Side-chain swaps in a minibinder designed against exo-alpha-sialidase

The target was an exo-alpha-sialidase from Hyphomicrobiales, possibly a single domain of it.

Target sequence: MGEAGNTCPESDKTGSVSRDAGETWSVVGPLPEKLIDLAASAKDTDTIYAATEGGLSVSRDGGQTWETIVDGAPVSLVEVTADGSVYAFVVGRGLVRSAEAALNFAPLSSGLSDRILLHLAVDPTDKDRIFVASHQSDILASTDGGANWTELGR

Starting binder sequence: GMRVLDAGKVKSLEEAKKAIEEFKRLPEDALRMNLLLSPEELKGEASANIKIVLEREEGEEKPKVLVFIFAETKEAEEKAKKAVKELLKEL

No binding was measured; all structures and outcomes here are computed predictions.

The first variant changed binder Thr73 to Ser, in a loop that grazed target Asp12. The swap left the predicted hold on the target about as it was. Ser73 brushed target Asp12 and Thr14, and binder Asp6 gained a hydrogen bond to target His119. The lost methyl group probably contributed little at this peripheral site. The starting sequence remained the working design.

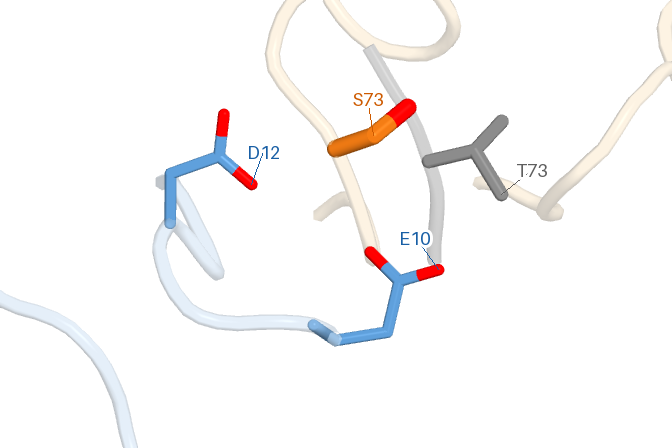
Binder Thr73 to Ser near target Glu10 and Asp12, with the old side chain gray, the new one orange and target residues blue. Each close-up shows one of several predicted models, with close polar atoms joined by dashes; a bond that most other predictions lack is treated as absent in the text.

Val65 to Phe and Ile69 to Phe both altered the binder's fourth strand. Val65 rested against target Ala21, while Ile69 paired its backbone with target Ser16 and lay against Trp25. Put simply, the binder was predicted to stick far less tightly. No reliable placement on the target emerged. One or both rings may have been too bulky for the strand pairing, and neither was kept.

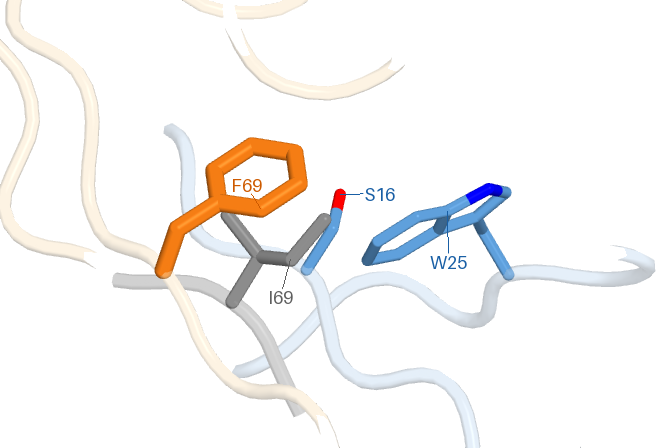
Binder Ile69 to Phe, with target Ser16 and Trp25.

Phe68 to Leu changed a residue of the same strand that contacted the hydrophobic target residues Val17, Leu38 and Ile48. With this swap introduced, predicted binding improved. Leu68 retained all three contacts, and binder Lys51, Val53 and Leu66 gained contacts with target Ala39, Ala40 and Ile48, respectively, although binder Ala71 lost its backbone bond to target Thr14. The smaller side chain probably let its neighbors settle closer. This variant became the working design.

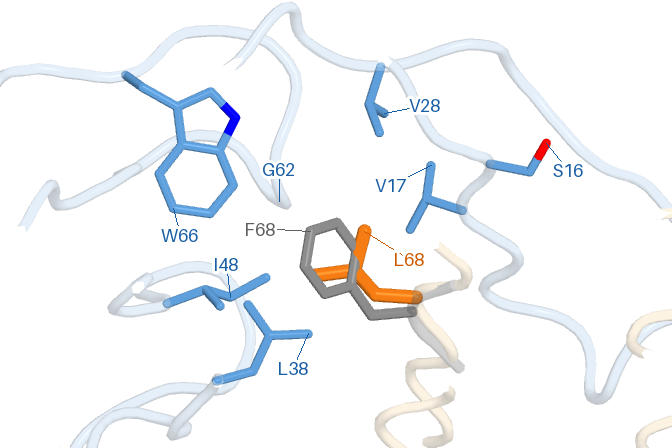
Binder Phe68 to Leu among target residues including Val17, Leu38, Ile48 and Trp66.

Arg32 to Tyr, in the binder's second strand, was combined with Glu77 to Thr, in its second helix. Arg32 hydrogen-bonded to the backbone of target Ser41 and Ala42, and Glu77 to target Ser16. The variant was predicted to bind worse. The binder shifted, Tyr32 kept only a contact with Ala42, and Thr77 bonded to target Asp12 instead. Losing arginine's hydrogen bonds to the target loop was a plausible cost, though not an isolated one. Both swaps were dropped.

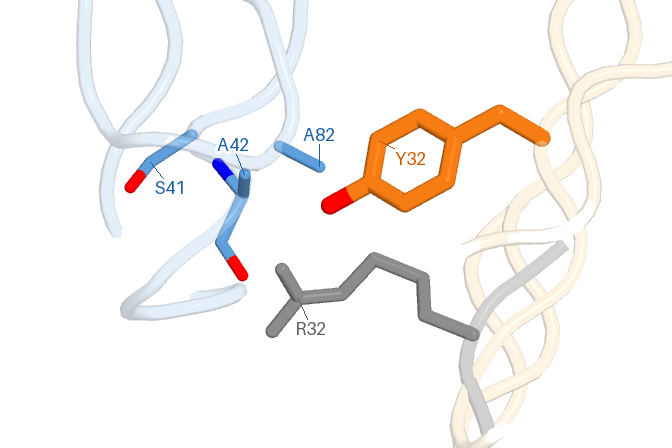
Binder Arg32 to Tyr near target Ser41, Ala42 and Ala82, with the old binder laid onto the new pose.

Ile69 to His and Lys81 to Tyr replaced two binder residues lying against target Trp25, one from the fourth strand and one from the second helix. The working design remained by far the better predicted binder. Both new rings contacted target Trp25 and Ser16, and Tyr81 hydrogen-bonded to Ser16, but the binder moved and its Arg32 lost the bond to target Ser41. Two polar rings may have fitted around the tryptophan less well than the aliphatic chains had.

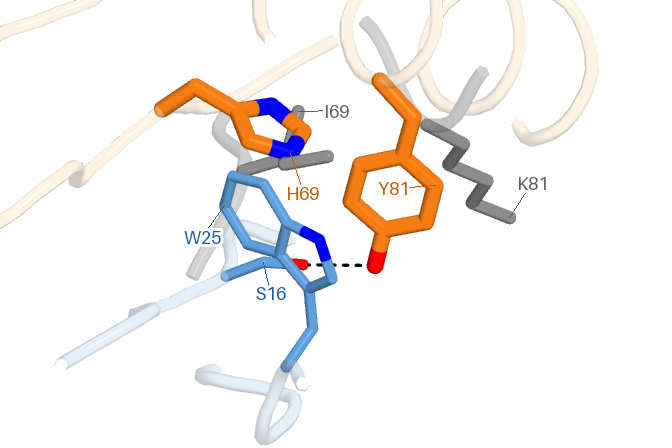
Binder Ile69 to His and Lys81 to Tyr, with target Ser16 and Trp25.

Asp6 to Trp was paired with Lys85 to His. Asp6, in the binder's first strand, sat near the like charge of target Glu79, while helical Lys85 formed a salt bridge with target Glu23. These swaps left the predicted hold far looser, and the complex could not be modelled with confidence. Tryptophan's bulk or the loss of the salt bridge could have outweighed any relief of repulsion. Neither swap was retained.

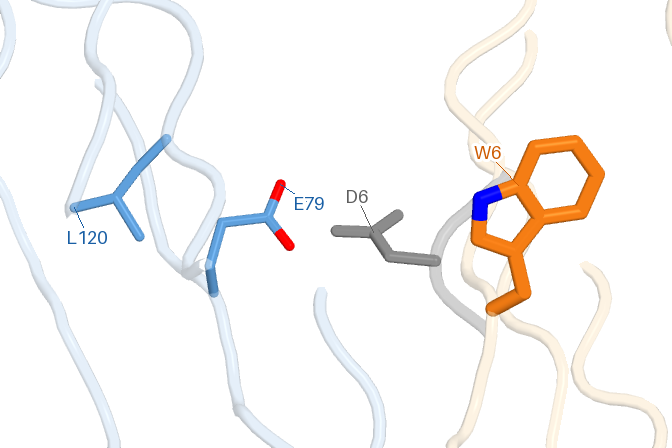
Binder Asp6 to Trp near target Glu79 and Leu120, with the variant laid onto the earlier design's pose.

Glu55 to Ala shortened a residue in the binder's third strand that only brushed target Thr45. In short, the binder was predicted to stick much as before. Ala55 still grazed Thr45, and a shift of the binder traded several contacts elsewhere. The carboxylate appeared dispensable, and the working design stood.

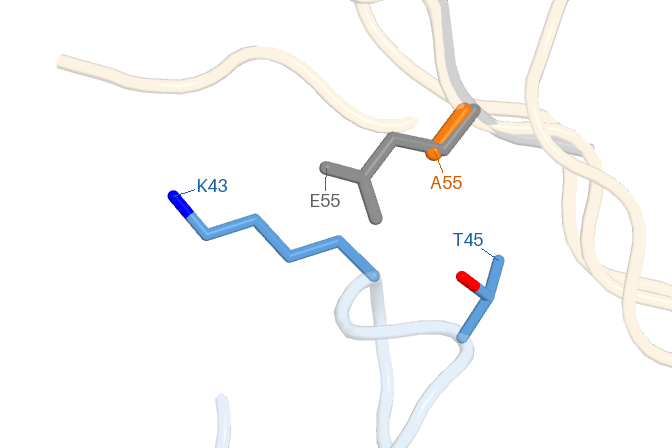
Binder Glu55 to Ala near target Lys43 and Thr45, with the old binder laid onto the new pose.

Glu77 to Pro removed the helical side chain that hydrogen-bonded to target Ser16. With proline introduced, predicted binding stayed about the same. Pro77 made no lasting contact, and the repositioned binder gained a salt bridge from its Lys51 to target Asp37 while losing contacts with Ala39 and Ala40. The Glu77 bond thus seemed inessential, which cast more suspicion on Tyr32 in the earlier pair. Proline was not adopted.

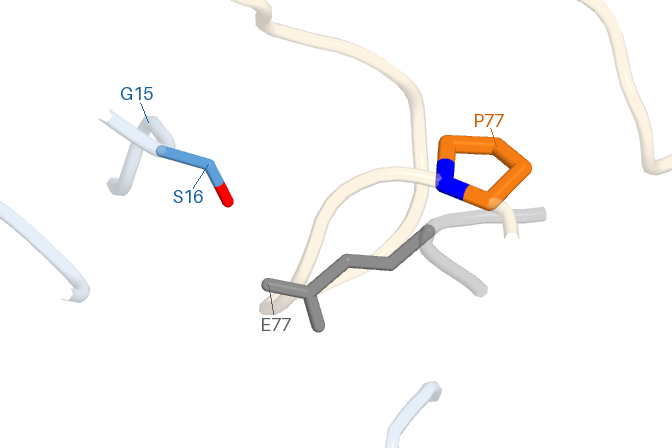
Binder Glu77 to Pro, with target Gly15 and Ser16.

Glu55 to Asp, at the marginal contact with target Thr45, accompanied Leu68 to Phe, against target Val17, Leu38 and Ile48. This variant bound worse in the prediction. Asp55 had no steady partner. Phe68 kept the same three neighbors, but the contacts gained earlier by binder Lys51, Val53 and Leu66 disappeared. That reversal suggested the ring was again holding its neighbors away, although Asp55 may have contributed. The working design kept Glu55 and Leu68.

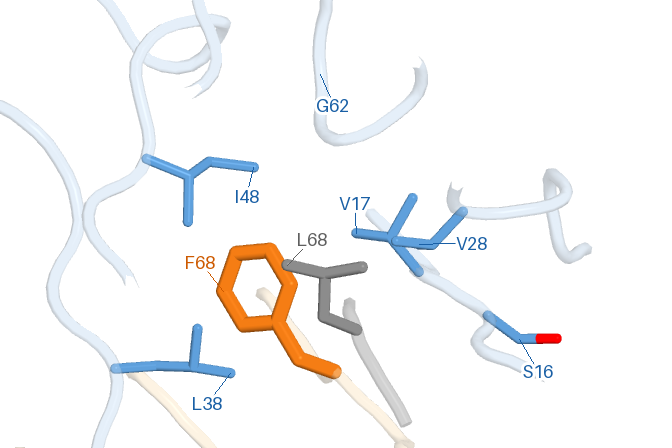
Binder Leu68 to Phe among target residues including Val17, Leu38 and Ile48.

Glu55 to Gly was combined with Leu88 to Ile. Glu55 lay at the edge of target Thr45, and Leu88, in the binder's second helix, met target Ala21. The working design was predicted to outperform this variant by a wide margin. Gly55 lost its contact, Ile88 still met Ala21, and the binder moved off target Ala39 and Ala40. These contacts hardly explained so large a decline. Glycine may have loosened the strand, or the β-branched isoleucine may have suited the helix poorly.

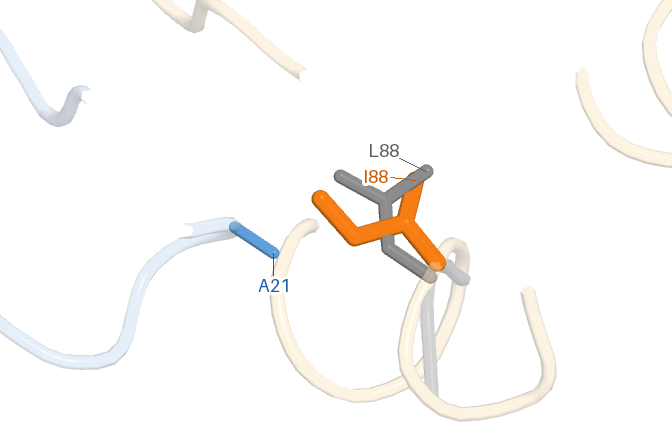
Binder Leu88 to Ile beside target Ala21, with the old binder laid onto the new pose.

Lys81 to Trp, on its own, replaced the helical lysine lying along target Trp25. It left the predicted hold far looser, with no dependable binding arrangement, and was discarded. Together with the Tyr81 variant, this suggested that the space beside Trp25 suited a slender, flexible chain better than a large ring.

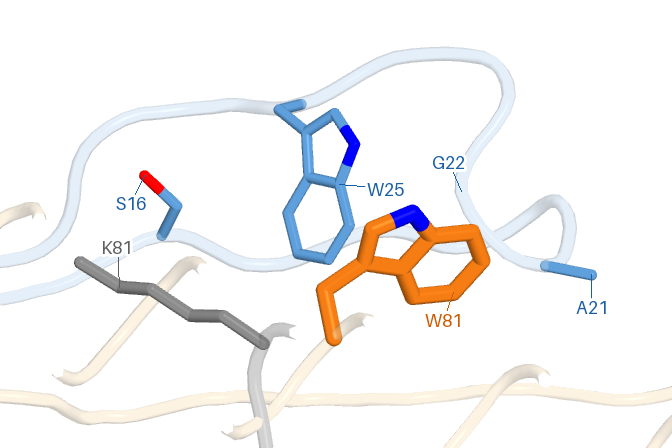
Binder Lys81 to Trp, with target Ser16, Ala21, Gly22 and Trp25.

Leu66 to Tyr and Phe70 to Glu both lay in the binder's fourth strand. Leu66 contacted target Val17, Arg19 and Ile48, while Phe70 covered target Lys13 to Gly15, Leu31 and Leu35. Simply put, the binder was predicted to stick less tightly. In the shifted complex, Tyr66 met Arg19 and Ala40, and Glu70 retained only Leu35, with a hydrogen bond to its backbone. The polar replacements probably sacrificed hydrophobic burial, and neither was carried forward.

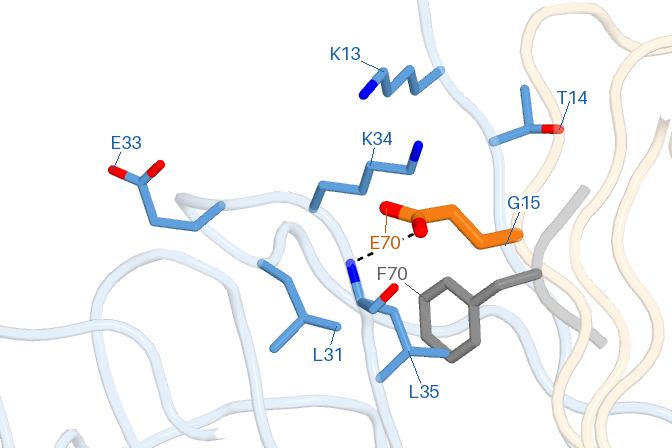
Binder Phe70 to Glu among target residues including Lys13, Thr14, Gly15, Leu31 and Leu35.

Asp6 to Asn and Lys9 to Ser removed two binder charges. Asp6 lay near target Glu79, and Lys9, in a loop, skimmed target Asp37, Ser76, Leu118 and His119. With both introduced, predicted binding weakened. Neither new residue held a steady contact, and the binder shifted away from target Ala39, Ala40 and Ala82. Losing lysine's attraction to the acidic surface may have cost more than neutralizing Asp6 recovered. The working design was unchanged.

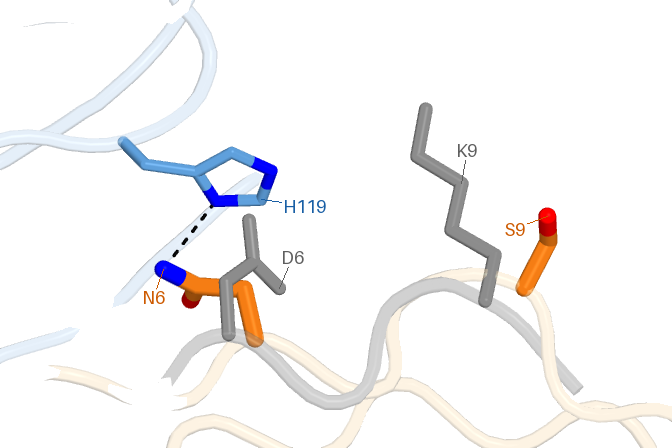
Binder Asp6 to Asn and Lys9 to Ser near target His119, with the old binder laid onto the new pose.

Arg32 to Tyr was next combined with Val67 to Leu. Arg32 bonded to the backbone of target Ser41 and Ala42, while Val67 paired with target Ser18 and touched Trp25. The variant was predicted to bind worse. As the binder shifted, Leu67 kept both interactions and added contacts with Ser18 and Ala21, but Tyr32 only grazed Ala42 and Val80. A second decline with Tyr32 supported a role for arginine without isolating it. Both swaps were set aside.

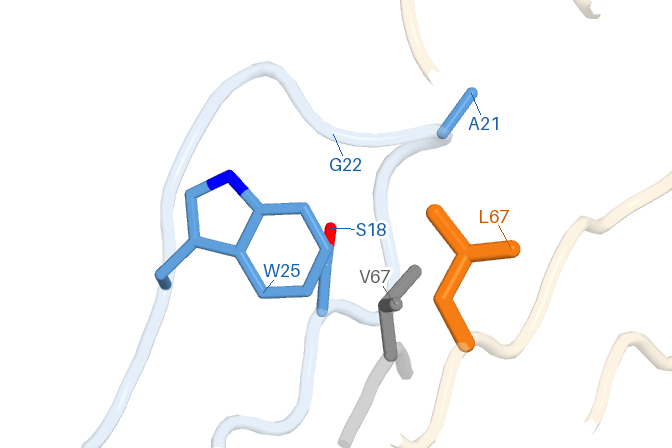
Binder Val67 to Leu, with target Ser18, Ala21, Gly22 and Trp25.

Lys51 to Leu and Val53 to Ile altered the binder's third strand, where Lys51 contacted target Leu38 and Ala39, and Val53 met Ala40. The working design was far outperformed in predicted binding. Leu51 lay against target Ala40 and Ile48, and Ile53 against Ala40 and Thr45. Binder Asn34 and Leu36 reached target Ala40 and Leu38, respectively, and binder Lys9 formed a salt bridge with target Glu79, although Leu66 and Leu68 shed some contacts. Removing a charge and enlarging a nonpolar side chain probably suited this hydrophobic patch, but the two effects were not separated. Both swaps were kept.

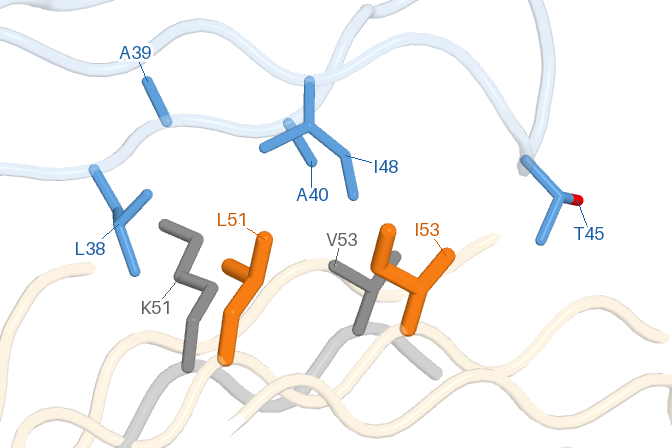
Binder Lys51 to Leu and Val53 to Ile, with target Leu38, Ala39, Ala40, Thr45 and Ile48.

The best design overall carried Phe68 to Leu, Lys51 to Leu and Val53 to Ile. It had a confidently modelled interface and was predicted to bind far better than the starting design.

Final binder sequence: GMRVLDAGKVKSLEEAKKAIEEFKRLPEDALRMNLLLSPEELKGEASANILIILEREEGEEKPKVLVLIFAETKEAEEKAKKAVKELLKEL

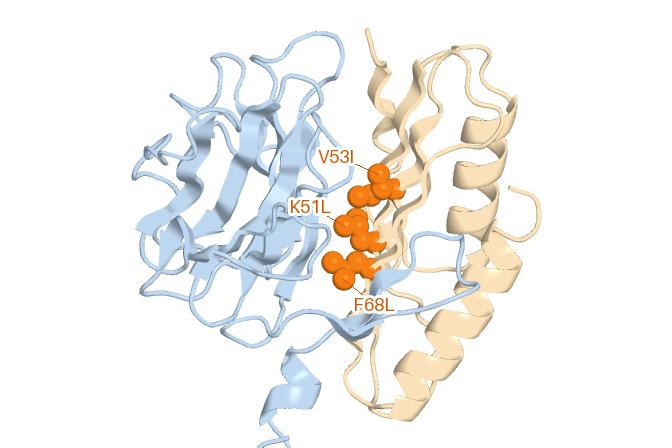
The final complex, with the target pale blue, the binder pale orange and side chains that differ from the start as orange spheres.

The predictions favored a binder strand pairing with target Ser16 and Ser18 through Ile69 and Val67, flanked by well-fitted hydrophobic side chains. Aliphatic residues at binder positions 51, 53, 66 and 68 suited the target surface formed by Val17, Ala40, Ile48 and Trp66, while Phe70 covered target Leu31 and Leu35. Around target Ala21 and Trp25, the favored designs kept binder Val65, Val67, Ile69, Val84, Leu88 and the slender Lys81. At the rim, they retained Arg32 for the backbone of target Ala42 and Lys43, Lys9 for target Asp37 and Glu79, and Lys85 for target Glu23. Binder Ser73, Ala55 and Pro77 were each tolerated. The predictions argued against rings at positions 68 and 81 and, on the weaker evidence of paired swaps, against rings at 6, 32, 65, 66 and 69, a charge at 70, and glycine at 55 with isoleucine at 88.